An exposed helical surface poses a chemical problem: a partner must cover its greasy side chains without stranding the charged and polar groups among them. The target here was a DUF2524 family protein from Bacillaceae.

Target sequence: MVTNNELEHFLNKVQSVVDQGLDELLETKMIRENDPSDYSYIQFQLHELVEESDQLMKKFPDQHEQLSDVQQKIKEIQEVMVKGIF

The starting design was a helical minibinder of 93 residues: RRRRRRIRIYRSIIRIMFSMLLLLIDIILIRIKNGSPSSSAATAKRIADVVASSEEAEEIEEKFRRGEFEDEEDLEPAMELLAFIYFRLRRVA

Predicted starting complex, target first:
Amino acid sequence: MVTNNELEHFLNKVQSVVDQGLDELLETKMIRENDPSDYSYIQFQLHELVEESDQLMKKFPDQHEQLSDVQQKIKEIQEVMVKGIF
Amino acid sequence: RRRRRRIRIYRSIIRIMFSMLLLLIDIILIRIKNGSPSSSAATAKRIADVVASSEEAEEIEEKFRRGEFEDEEDLEPAMELLAFIYFRLRRVA
């Protein structure tokens, strides 16, 4: 039974986006497709996760450090994807 | 040539994979801390698997930062090791 309702739901969404991103990166290697423009959907999802994490940090101040750490890592992924494309 | 373009793409993939693995590690540790009030041997095993995965990923990042992955023949094994770490972490989650 889930007792951490909103936080656990957010972490499930983050994990789903990460799993999708890693699965797509591995599929790209296996198929030998070399076009990073396919990552735009993942970038959109990461952006939405950053916005949601801001709201959750206000709502759950006792989880602020953990949520801030997650948000920072999401932003790092976004930055690496932009720099790797250009 | 096409080899240089492929190397650049592979390096980008490795950086993105590493960043996503670090996030996955954080998620798993947060869930263990918050969602597992009871346990015990199972919880300890999950933490140990995550710690081992984190140490392996950090070693790969360190080698990458020192420029040890400059050629395609070095990059492909690194990608495979990161994929192995990902699948192990996925099973822990």

All structures and binding changes were computed, reflecting how a predictive model judged each interface, and none was measured.

The binder's first helix lay along a hydrophobic strip that included target L11, V14, V18, L22, L25 and I77. Its third helix met target D19, D23, L26 and K29. Below, residues belong to the binder unless marked as the target's.

The predicted effect of L23M+D26L on binding, judged against the starting design, was an improvement. In the first helix, M23 kept leucine's contacts with target V14, V18, V70, K73, I74 and I77. D26 had formed a salt bridge with target K73 but sat near the like charge of target D69, whereas L26 rested against target D69 and V70. Trading repulsion for nonpolar contact may have helped, though neither replacement was tested alone. Both were carried forward as the running best.

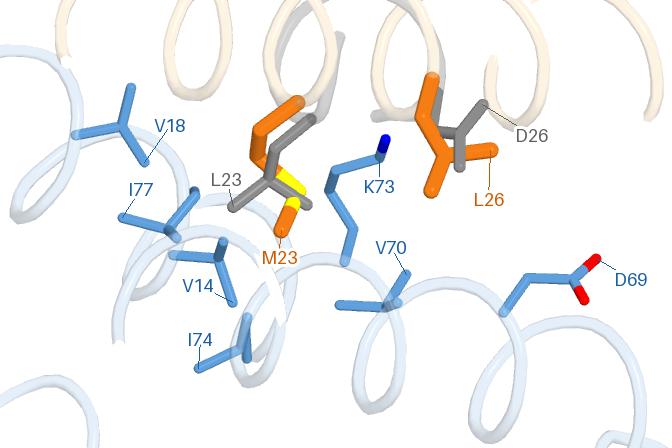
L23M+D26L, with old side chains gray, new ones orange and target residues blue, including V18, D69, V70 and K73. Each close-up shows one of several predicted models, with close polar atoms joined by dashes; the text goes by what most predictions agree on, which may be fewer bonds.

Swapped into the running best, I9R+I13P impaired predicted binding. I9 had no steady partner, and R9 only grazed the target loop around R32 and E33. Proline at 13 gave up most of isoleucine's contact with target L25 and, lacking a backbone amide hydrogen, may have disturbed the helix.

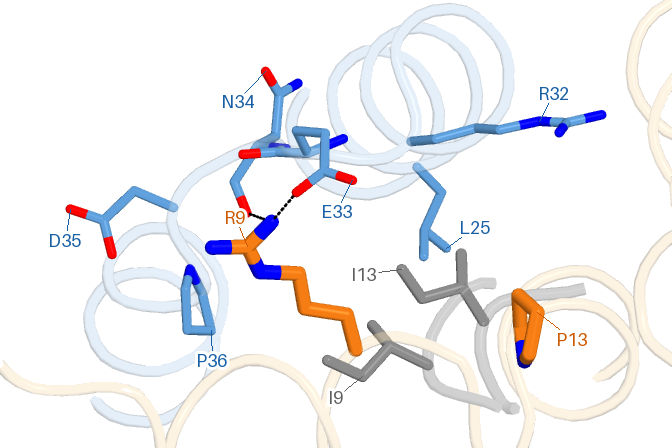
I9R+I13P near target L25, R32 and E33, with the old binder laid onto the new pose.

L24K+L26E appeared severely detrimental to modelled binding. L24 had lain against target V18 and L22, and L26 against target D69 and V70. The binder adopted a different pose, with K24 pairing with target D69 and E26 brushing target Q15. Charges probably suited neither of the original, largely nonpolar sites.

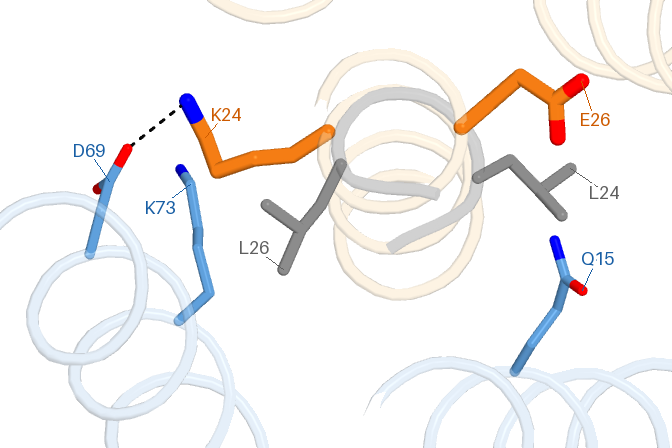
L24K+L26E near target Q15, D69 and K73, with the old binder laid onto the new pose.

As a result of I13R+L21I, predicted affinity was neither gained nor lost. R13 kept the contact with target L25 and also reached target M30, plausibly using its hydrocarbon stem. I21 met target L22 as leucine had. The running best stood.

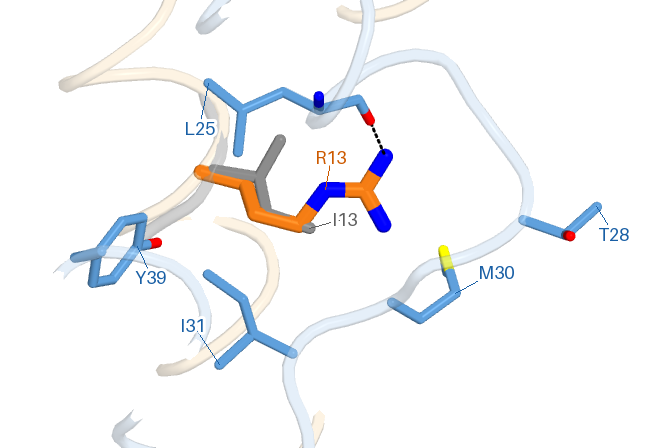
I13R beside target L25, T28 and M30.

The L24Q+Y86I mutant was predicted to bind far more weakly than the running best. Y86, in the third helix, had hydrogen-bonded to target D23 and the backbone of target D19 while covering target L22 and L26. In a new pose, I86 retained only target L22, and Q24 left the hydrophobic strip to hydrogen-bond with target K73. Either loss could have been responsible.

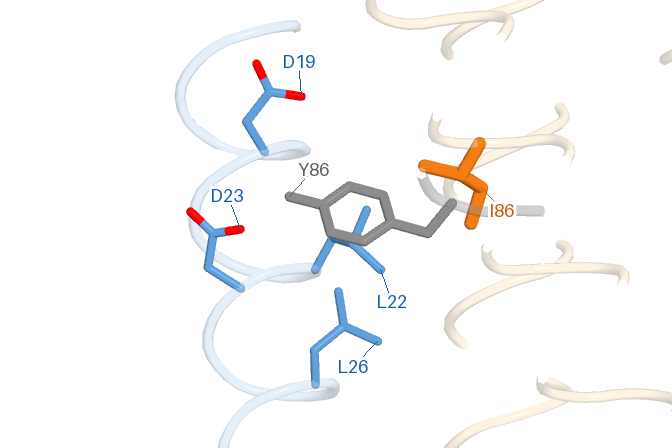
Y86I with target D19, L22, D23 and L26.

The computed effect of I16G+R90K was neutral. Glycine surrendered most of the packing against target L25, V80 and M81, and K90 lost arginine's salt bridge with target D23. The contacts did not explain why this cost so little, and neither replacement was kept.

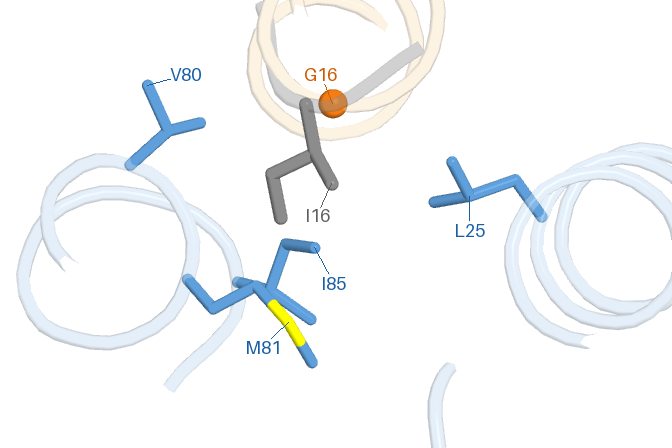
I16G with target L25, V80, M81 and I85.

Introducing S12R+Y86Q sharply impaired modelled binding. S12 had hydrogen-bonded to the backbone of target G84, and R12 bonded to that of target M81 instead. Q86 kept none of tyrosine's contacts. With the earlier isoleucine result, this suggested that position 86 needed both the ring and its hydroxyl.

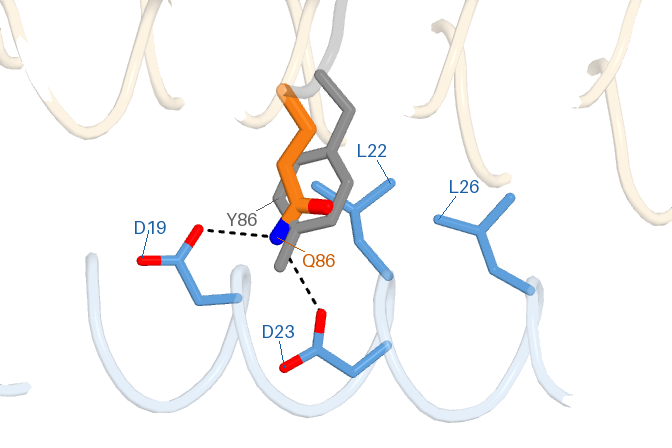
Y86Q with target D19, L22, D23 and L26.

S19L+L24K appeared highly detrimental in the prediction. The pose shifted, L19 lost serine's contact with target I77, and K24 found no steady partner in place of target V18 and L22. Lysine again seemed ill suited to that greasy patch, although the bulkier residue at 19 may have contributed.

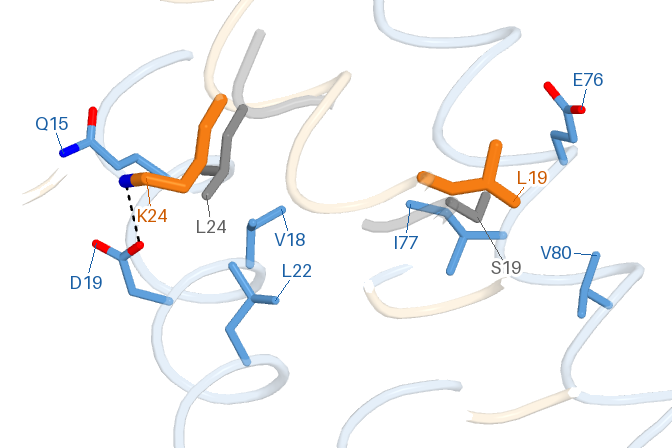
S19L+L24K with target V18, L22, I77 and V80.

With L22F+E76S, much of the predicted affinity was lost. S76, in the third helix, could not maintain glutamate's salt bridge with target K29. The binder shifted, and position 22 moved from target K73 to target Q15 and V18. This mutant alone could not separate the lost charge from the added bulk.

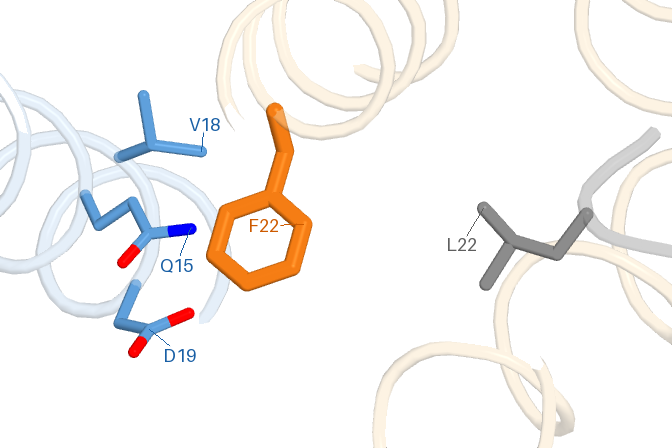
L22F near target Q15, V18 and D19, with the old binder laid onto the new pose.

The L22S+R31A mutant was a much weaker binder in the model. R31, late in the first helix, had formed a salt bridge with target E8, hydrogen-bonded to target N12 and Q15, and leaned on target L11. Alanine did none of this. The pose changed, and S22 hydrogen-bonded to target Q15, away from leucine's former partner, target K73.

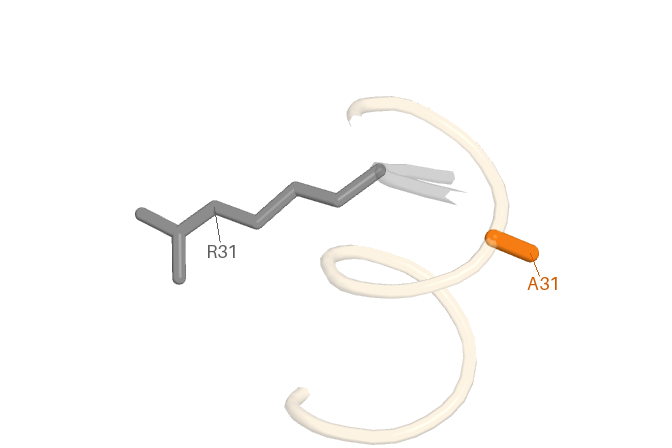
R31A, with the old binder laid onto the new pose and no target residue close enough to draw.

The predicted effect of R15Y+R31N was a large reduction in binding. R15 had only skimmed target V80, while Y15 lay against target L22, L25 and L26 in a different pose. N31 made no lasting contact. Though polar, asparagine was probably too short, and lacked the charge, to stand in for arginine.

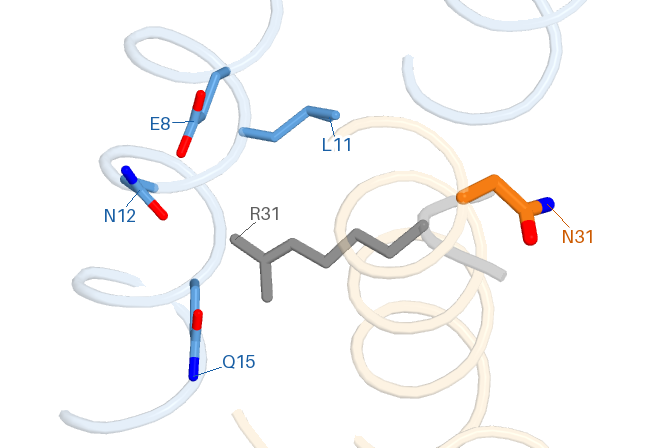
R31N with target E8, L11, N12 and Q15.

Placed in the running best, L24Y+I30L impaired computed binding. L30 preserved isoleucine's contacts with target L11 and Q66. Y24 kept target V18, lost target L22 and added hydrogen bonds to target Q15 and D19, while Y86 lost its bond to the target D19 backbone. The new ring may have disturbed its neighbours more than it helped.

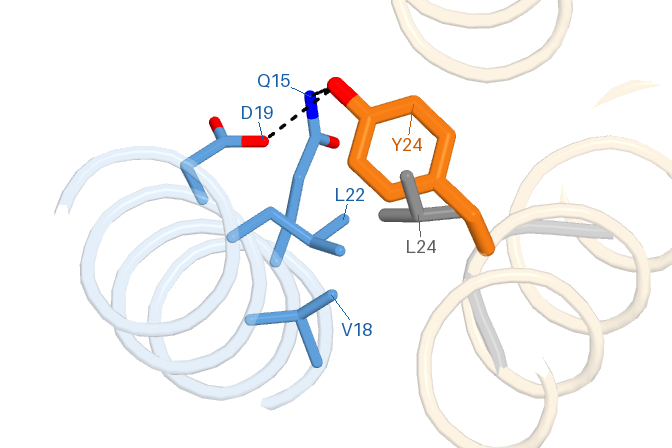
L24Y with target Q15, V18, D19 and L22.

I30Y+R31M appeared severely detrimental to predicted binding. The model could not place this mutant reliably, so its contacts were unknown. Methionine could not have supplied arginine's salt bridge to target E8, and tyrosine might have crowded target L11 and Q66, but both explanations remained conjecture.

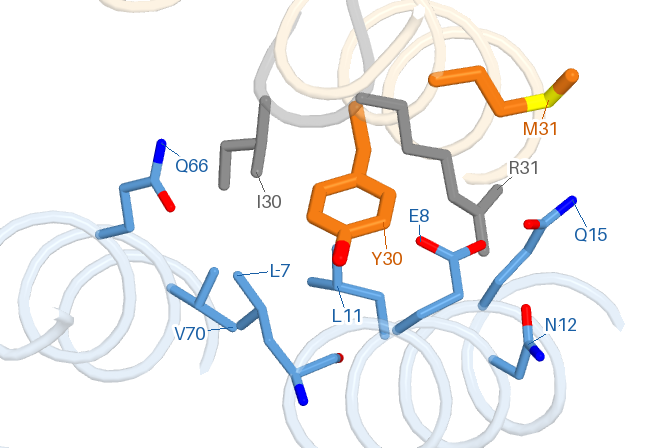
I30Y+R31M laid onto the earlier design's pose, near target E8, L11, N12 and Q66.

After I13L+K33L, predicted affinity was essentially unchanged. L13 met target L25 as isoleucine had, and position 33 stayed on the fringe of target Q66. These similar contacts fitted the similar outcome, and the running best stood.

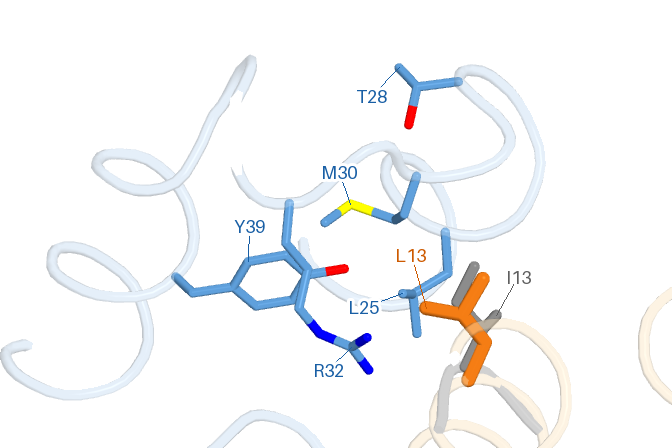
I13L beside target L25, T28 and M30.

The K63R+M79I mutant was predicted to be a stronger binder than the running best. Position 63, in the second helix, had no steady target contact before or after. In the third helix, I79 lay against target K29 as methionine had. Elsewhere, R6 gained contact with target R32, I13 with target K29 and M20 with target L25, while M17 and L21 lost some packing. A small resettling may have helped, but the contacts gave no clear cause. Both replacements were carried forward.

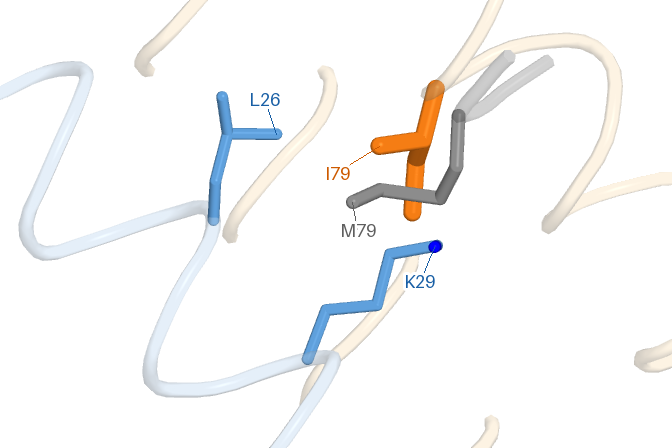
M79I with target L26 and K29.

The computed effect of L22F+F87Y, judged against this new running best, was neutral. F22 loosened leucine's contact with target K73. Y87 kept target L22 but traded contact with target L26 for a hydrogen bond to target D23. Neither was kept. Tolerance of L22F here pointed toward E76S as the cause of the earlier loss, although the backgrounds differed.

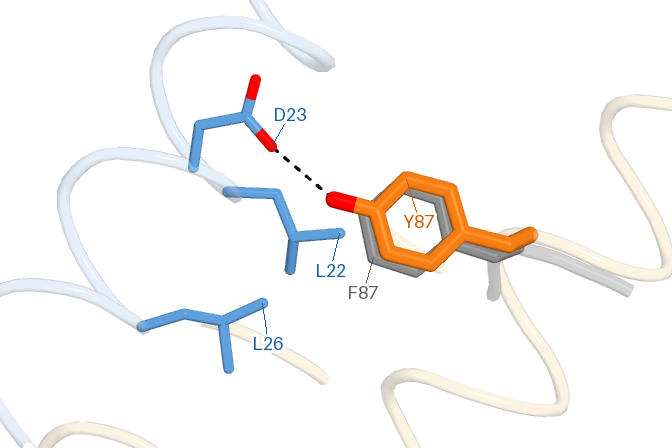
F87Y with target L22, D23 and L26.

The best design overall carried L23M+D26L+K63R+M79I. It was predicted to bind better than the start, with a confidently modelled interface.

Final sequence: RRRRRRIRIYRSIIRIMFSMLLMLILIILIRIKNGSPSSSAATAKRIADVVASSEEAEEIEERFRRGEFEDEEDLEPAIELLAFIYFRLRRVA

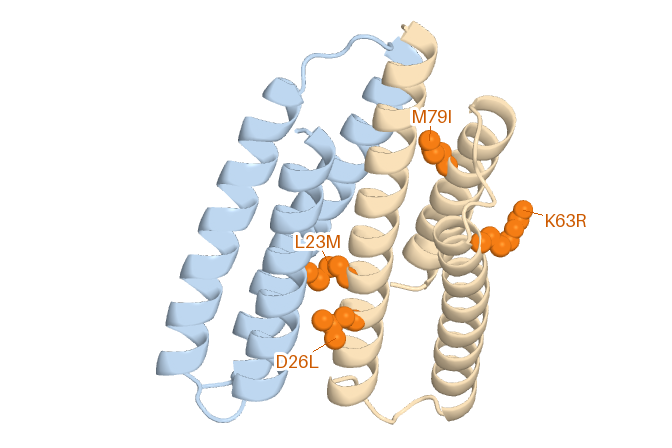
The final complex, with the target pale blue, the binder pale orange and the side chains that differ from the start as orange spheres.

The predictions favored a nonpolar first-helix face, with M20, M23, L26, I27 and I30 covering the strip from target L11 to L25 and the neighbouring target V70 and I77. Around it, they favored a long cation at 31 for target E8 and N12, tyrosine at 86 for target D19 and L22, and probably an acid at 76 for target K29. Leucine was preferred at 24, though it made no steady contact in the final model. All replacements came in pairs, so these assignments remained inferences.

Positions 13, 16, 21, 33, 87 and 90 tolerated at least some change. The predictions argued against lysine, glutamine or tyrosine at 24, acids at 26 beside target D69, proline at 13, and giving up R31 or Y86.